A tyrosine on a loop, flanked by arginines and lysines, marked this site on the S-layer protein C-terminal domain-containing protein of Lactobacillus acetotolerans. The structures and binding effects described here were computed rather than measured, so they may be mistaken.

Target sequence: MKANNFTKVAYPDLANSELSPNAKQDSNKAFTVKALKHNAYLYNQEGKRANKVILNLNSKVKTYGTKTINGRKFYVADNNYYIAAGNIDATKRKLTHNAYVYSQYGNRLGRKVVKQYQVVGTYGDPVGIHGKSYYIIGSGRYLKRANFETR

Starting 70-residue minibinder: MEEIKKALEEVKTMDPETAMAVLEALYGIVDAEVKDEEEKEALVYEITDLQEYFLDKIEDEELEEMLEEQ

In silico complex, binder last:
């Protein structure tokens, strides 16, 4: 539950100065800019894919709070679009085995080992890289999905 | 130390799921018992290499079984 305001832009008073009593409540179009940690689809208010657009990893998006649709958490975006919250917020997952860290190209990043039973944050659904499946754990950092599965 | 290295050799001939259970236990022993940091690090890499190797084999076997059932 991290409702951090990395950036919050209040509406200018000149936008409508006659709304002063209502503006005291900051009830209109306050947003927080969030960075995508995974490629993301745009969803409609029924929780279904709205179009074929894919927002790229690392894109910045304006968000207007969260909403649950059909049991799934979304950020509210512009134009009545919704972005799955897992592409922005980490899902905590516990490793079942030691894991190397990989790049977005599937190359091992040096000698770093994430130890078995550590809890890490992952973003979005697993992605495929050269026939293996990975979770994104940070910018340019991936762990194989199999290292989180019980065997 | 010699016992740990013997176990790492023996695990290479085990079925993947048994190997994974043994490797999980061996990591616990290495983490708790090996005092020399350089030696510990080398063993952790060897264990991690084997864990990822056997997980890849398990995934490959599961895919092959799916294809044979078609």
């Amino acid at each position: 539950m991290k409702a951090n305001n990395f950036t919050k832009v209040a509406y200018p008073d000149l936008a409508n100065s006659e709304l002063s009593p209502n503006a005291k409540q900051d009830s209109n179009k306050a947003f927080t800019v969030k960075a995508l940690k995974h490629n993301a689809y745009l969803y409609n208010q029924e929780g279904k894919r709205a179009n074929k657009v894919i927002l790229n990893l690392n894109s910045k998006v304006k968000t207007y709070g969260t909403k649950t649709i059909n049991g799934r958490k979304f950020y509210v975006a512009d134009n009545n679009y919704y972005i799955a919250a897992g592409n922005i917020d980490a899902t905590k997952r516990k490793l079942t085995h030691n894991a190397y860290v990989y790049s977005q190209y599937g190359n091992r990043l040096g000698r770093k080992v994430v130890k078995q039973y550590q809890v890490v944050g992952t973003y979005g659904d697993p992605v495929g890289i050269h026939g293996k499946s990975y979770y994104i754990i940070g910018s340019g950092r991936y762990l194989k999905r199999a290292n989180f599965e019980t065997r | 130390m010699e016992e740990i290295k013997k176990a790492l050799e023996e695990v290479k001939t085990m079925d993947p799921e048994t190997a994974m259970a043994v490797l999980e236990a061996l990591y616990g022993i290495v983490d708790a018992e090996v005092k020399d940091e350089e030696e510990k690090e080398a063993l952790v890499y060897e264990i991690t290499d084997l864990q990822e190797y056997f997980l890849d084999k398990i995934e490959d076997e599961e895919l092959e079984e799916m294809l044979e059932e078609q």

That tyrosine was the target's Tyr100, contacted by Thr48, Asp49 and Glu52 on the binder's third helix. Acidic residues farther along faced basic target side chains, while the second helix lay against the target's His97 and Gln116.

In the first trial, Y45D and T48M produced a loss in predicted binding. Asp45 formed a salt bridge with target Arg111 but gave up the tyrosine's hydrogen bond to that residue's backbone and its contact with Val113. Met48 still lay against target Asn98 and Tyr100 but, lacking a hydroxyl, no longer hydrogen-bonded to Asn98. The starting design remained the current lead.

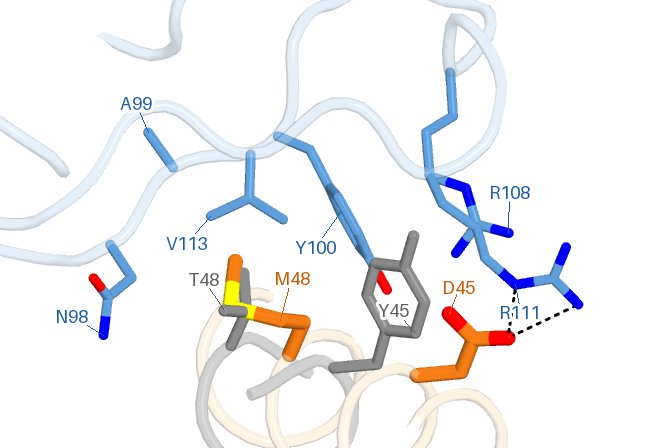
T48M and Y45D near target Asn98, Tyr100 and Arg111, with old side chains gray, new ones orange and target residues blue. The close-ups each come from a single predicted structure, whose polar contacts are dashed; the text goes by what most predictions agree on, which may be fewer bonds.

As a variant of the current lead, Y27R with D56G was a much weaker predicted binder and could not be placed reliably. Tyr27 had rested against target Asn98, Lys115 and Gln116, and Asp56 had paired with Lys132 and Lys144. Both replacements made the binder more positive opposite lysines, a plausible cost.

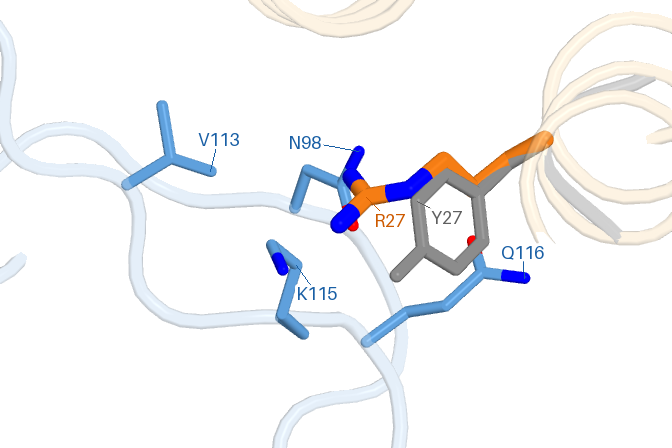
Y27R overlaid on the earlier pose, beside target Asn98, Lys115 and Gln116.

Taken together, M20I and E52K appeared to disfavor binding strongly, and the modelled complex was uncertain. Met20 had touched target His97, while Glu52 had hydrogen-bonded to Tyr102 and the Tyr100 backbone and paired with Lys144. A lysine there might have been repelled by Lys144.

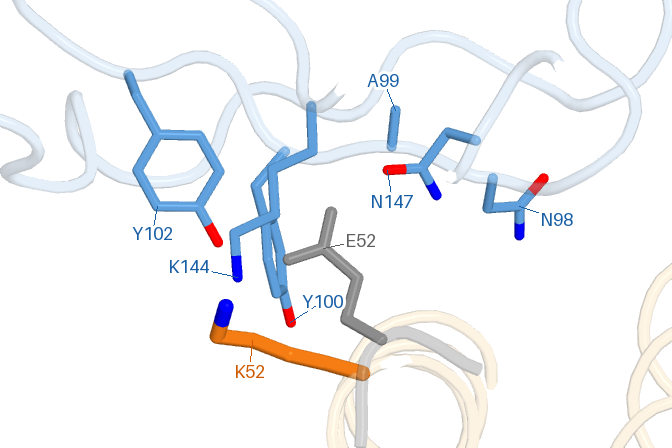
E52K overlaid on the earlier pose, among target Tyr100, Tyr102 and Lys144.

V44A with D56H greatly weakened predicted binding, leaving no trustworthy arrangement. Val44 had only grazed the target, so I would suspect the loss of Asp56's charge opposite target Lys132 and Lys144, although neither replacement was tested alone.

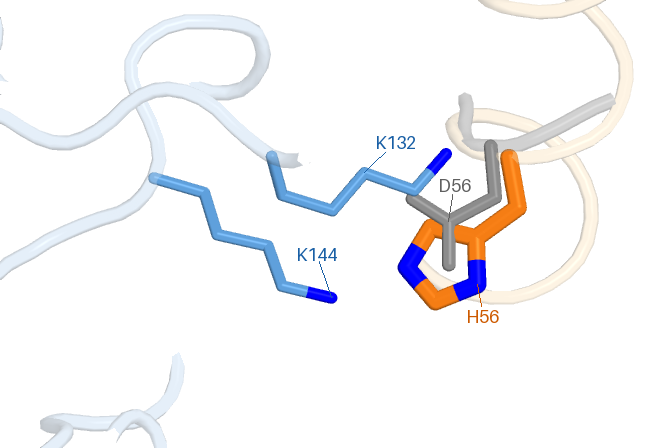
D56H overlaid on the earlier pose, facing target Lys132 and Lys144.

Introduced into the current lead, Y27Q and E52W produced a large predicted loss, with no dependable docking. Glutamine removed the ring that had lain against target Lys115 and Gln116, and tryptophan may have been too bulky for Glu52's place beside target Tyr100 and Tyr102.

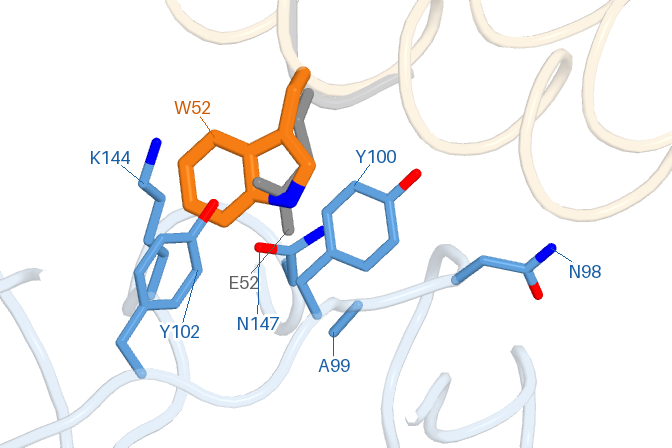
E52W overlaid on the earlier pose, near target Tyr100, Tyr102 and Lys144.

The variant carrying E24P and E52R was a far weaker predicted binder, of uncertain orientation. Glu24 had hydrogen-bonded to target Gln116 and Tyr117, and proline could have distorted its helix. Arg52 would also have put a long, positive side chain near target Lys144.

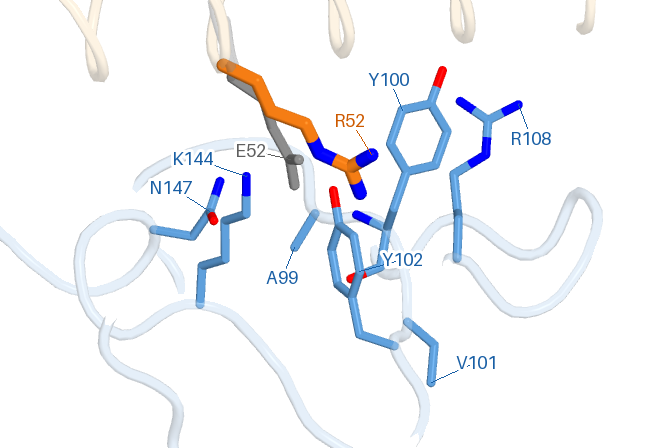
E52R overlaid on the earlier pose, near target Tyr100, Arg108 and Lys144.

As a pair, V44L and Q51L appeared strongly unfavorable in the prediction, which gave no reliable complex. Leu44 enlarged a side chain that had made only marginal contact. Gln51 had hydrogen-bonded to target Gln116 and the Asn98 backbone, and a leucine side chain could satisfy neither partner.

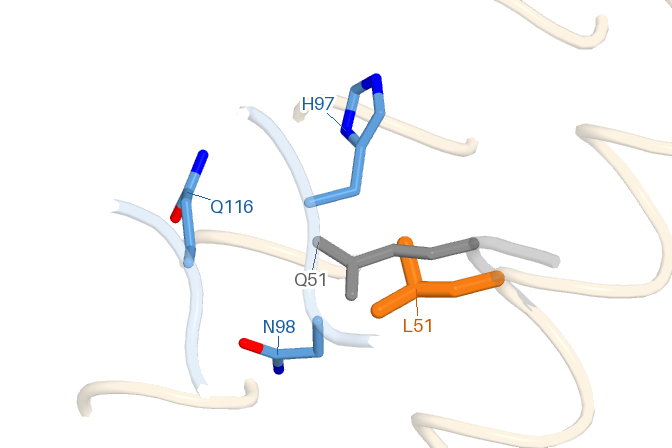
Q51L beside target His97, Asn98 and Gln116.

E24D with E65G improved predicted binding. The shorter Asp24 left target Tyr117, hydrogen-bonded to His97 and kept its backbone hydrogen bond with Gln116. Binder Gln51 gained a hydrogen bond to target Asn98, and Glu52 gained one to Asn147. Position 65 made no steady contact either way, which suggested, without proving, that Asp24 mattered more. Both replacements were carried into the current lead.

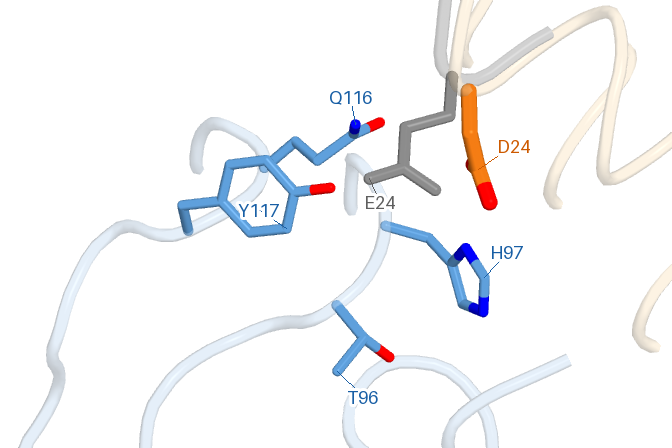
E24D among target His97, Gln116 and Tyr117.

Added to this design, Y27N and Y45G produced a loss in computed binding. Asn27 traded the ring's packing for hydrogen bonds to target Asn98 and Gln116. Gly45 lost contact with target Arg111, though its backbone bonded to Tyr100. The binder's Asp24 also let go of Gln116, so the new polar contacts apparently did not cover the losses.

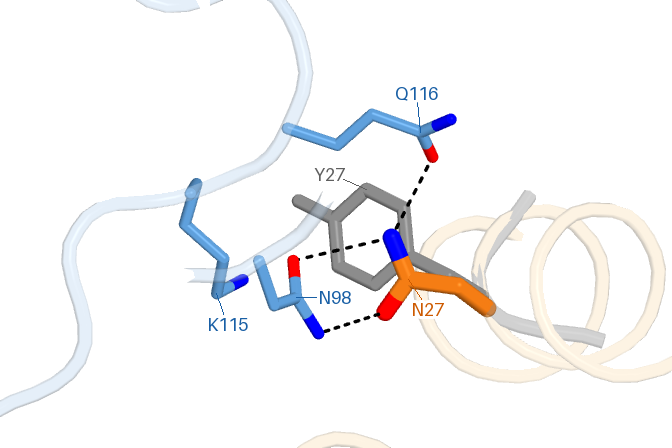
Y27N beside target Asn98, Lys115 and Gln116.

The L55F and D60R variant was predicted to bind much more weakly. Phe55 kept the leucine's contacts with target His97 and Ala146 but exchanged Asn147 for Arg151. Arg60 lost the salt bridge to target Lys132 and found no steady partner, as might be expected from reversing a charge opposite a lysine.

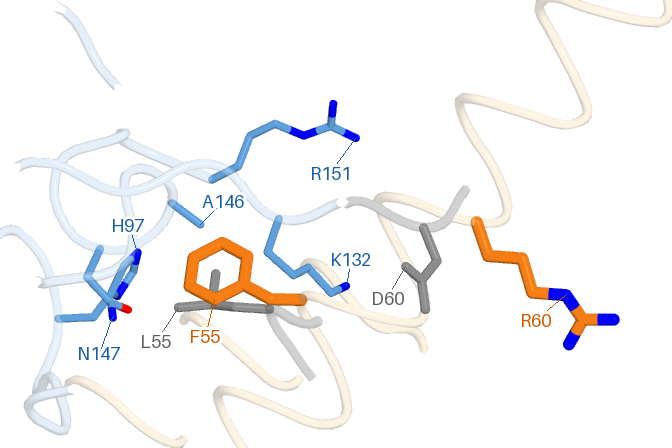
L55F and D60R near target His97, Lys132, Ala146 and Arg151.

Taken together, D49Q and E62Q appeared to disfavor modelled binding heavily. Asp49 had paired with target Arg108, and Glu62 with Arg151. The neutral amides lost both salt bridges, and a backbone hydrogen bond from Gln49 to target Tyr100 seemed poor compensation.

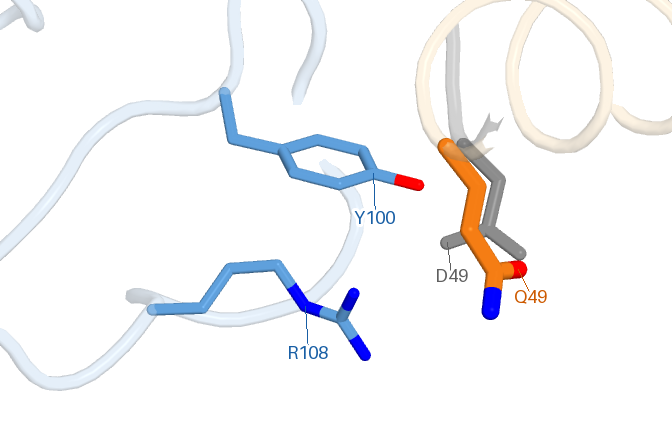
D49Q beside target Tyr100 and Arg108.

D24Y with E62Q weakened predicted binding. Tyr24 lay against target Gln116 and Tyr117 but lost the hydrogen bond to His97. Gln62 only brushed target Arg151, which paired with binder Glu17 instead. Since E62Q recurred here, its lost charge may have contributed both times.

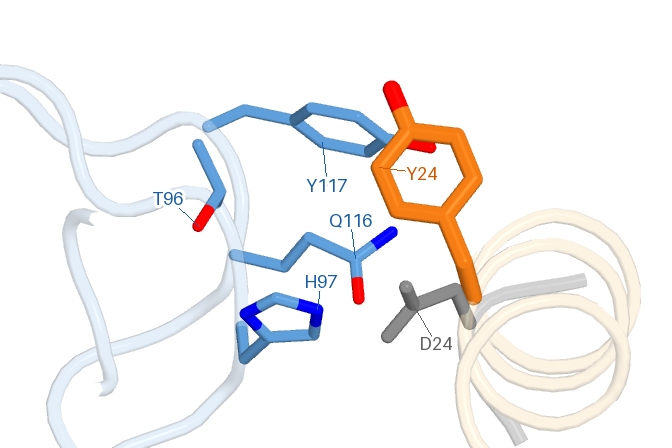
D24Y among target His97, Gln116 and Tyr117.

In the current lead, Y45F and E59V produced a large drop in predicted binding, without a credible placement. Tyr45 had touched target Arg111, and Glu59 had touched Lys132. The replacements removed a hydroxyl and a negative charge from a basic neighborhood, but those modest contacts did not explain so large an effect.

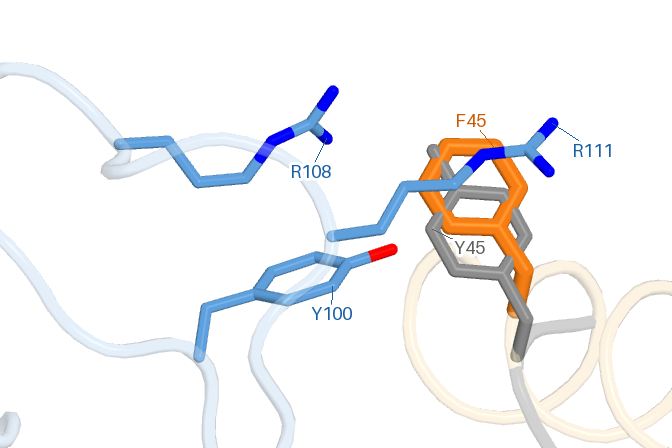
Y45F near target Tyr100, Arg108 and Arg111.

With E52K and L63K, the design was a weaker predicted binder and docked differently. Lys52 abandoned the glutamate's network around target Tyr100 and Lys144 and touched Leu109 instead. Leu63 had skimmed target Gly131, whereas Lys63 sat near the like charge of Lys112. The original position may have been inhospitable to these added positive charges.

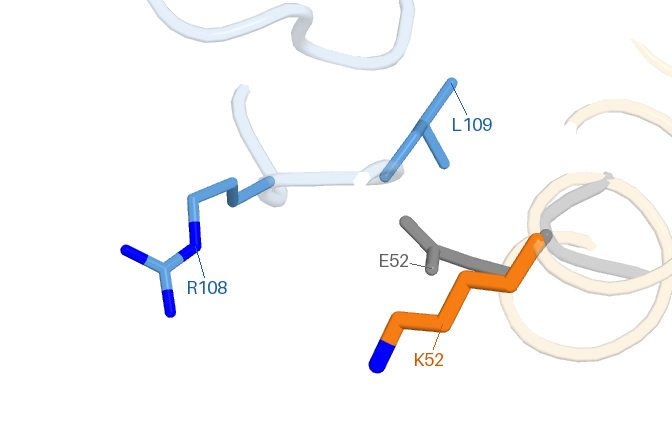
E52K near target Arg108 and Leu109, with the old binder overlaid on the new pose.

As a pair, A21R and E52T appeared to favor predicted binding strongly. Ala21 had made no steady contact, but Arg21 reached target Arg151, lying against it and hydrogen-bonding to its backbone, while binder Glu17 formed a salt bridge with it. Thr52 gave up the glutamate's bonds and only brushed target Tyr100, Tyr102 and Lys144.

Those bonds were therefore dispensable in this combination, and the earlier variants at 52 may have suffered more from added bulk or positive charge. Neither replacement could be credited alone, and both joined the current lead.

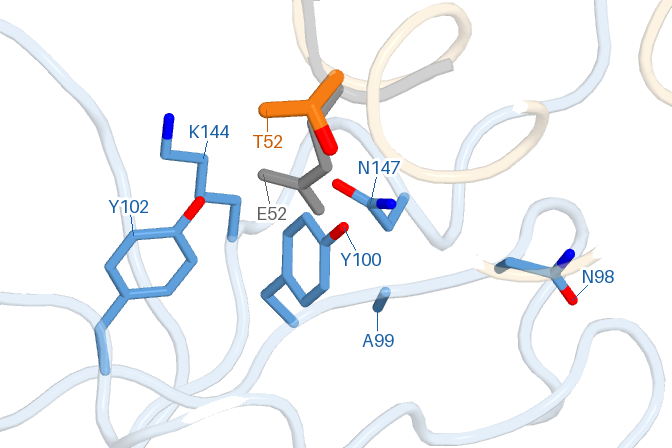
E52T among target Tyr100, Tyr102, Lys144 and Asn147.

Y27N with E61M had essentially no effect on predicted binding. Asn27 again swapped packing for hydrogen bonds to target Asn98 and Gln116, and position 61 stayed out of steady contact. Binder Asp31 gained a salt bridge to target Lys115, perhaps offsetting bonds lost by the binder's Asp24 and Gln51. The pair was not kept.

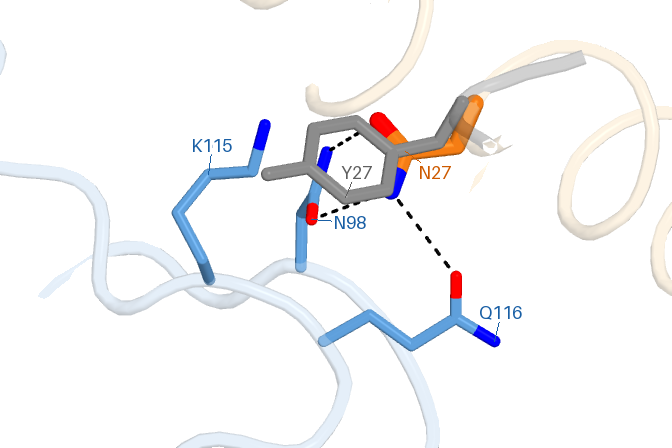
Y27N near target Asn98, Lys115 and Gln116.

Retried in the current lead, Y27N and Y45G produced no appreciable net change in predicted binding. Asn27 bonded as before, while Gly45 exchanged contacts with target Arg111 and Val113 for a backbone bond to Tyr100. Binder Asp49 switched its salt bridge from target Arg108 to Arg111. The pair was not adopted, but having hurt earlier, it showed that a cost could depend on the surrounding design.

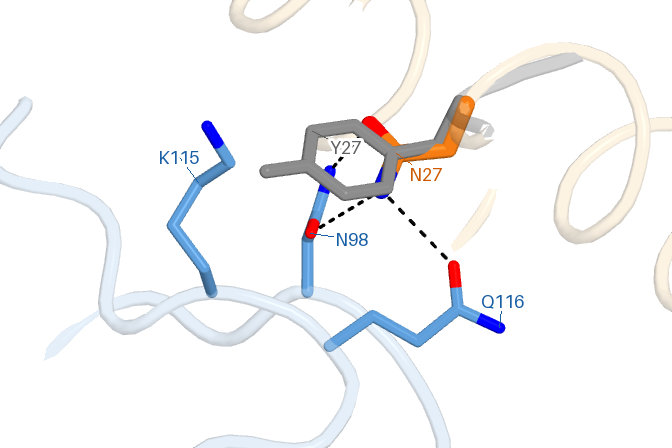
Y27N facing target Asn98, Lys115 and Gln116.

The variant with V44F and D49M was a much weaker predicted binder, with no convincing fit. Val44 had rested against target Lys115, where phenylalanine may have been crowded. Methionine could reproduce neither Asp49's salt bridge to target Arg108 nor its side-chain hydrogen bonding near Tyr100.

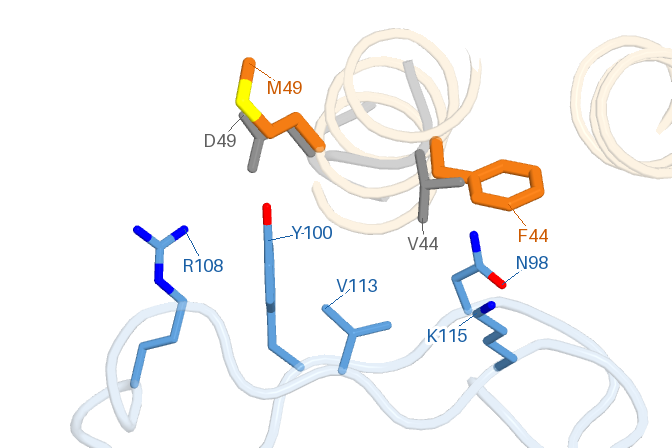
V44F and D49M near target Tyr100, Arg108 and Lys115.

The best design overall carried A21R, E24D, E52T and E65G. It was predicted to bind far better than the start, with a confidently modelled interface.

Final sequence: MEEIKKALEEVKTMDPETAMRVLDALYGIVDAEVKDEEEKEALVYEITDLQTYFLDKIEDEELEGMLEEQ

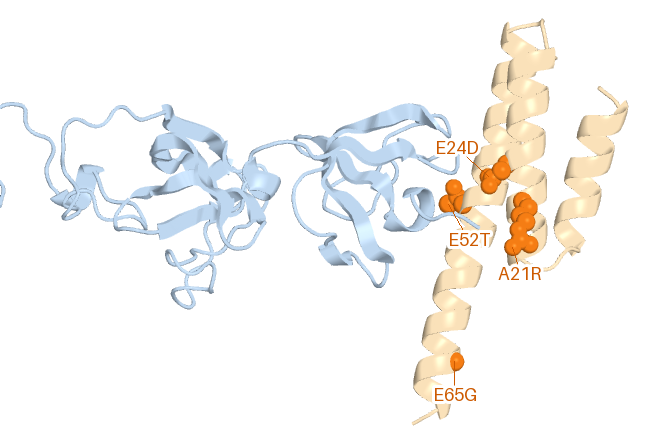
The whole final complex, with the target pale blue, the binder pale orange and side chains differing from the start as orange spheres.

For this target, the predictions favored acidic binder residues facing its basic rim: Asp49 at Arg108, Asp56 at Lys144, Glu59 at Arg145, Asp60 at Lys132, and Glu17 at Arg151. In the center they favored the binder's polar Asp24, Thr48 and Gln51 for hydrogen bonds to target His97, Asn98 and Gln116, with binder Met20 and Leu55 supplying nonpolar contact. A small threonine at binder position 52 did well alongside Arg21, which reached the target's backbone. The binder's Tyr27 and Tyr45 provided packing but were replaceable in the best design.

The predictions disfavored variants that neutralized or reversed the acids at binder positions 49, 56, 59 or 60, put large or positive side chains at 52, enlarged Val44, made 48 or 51 nonpolar, or put proline at 24. Because every trial changed a pair of residues, each single-position preference remained an inference.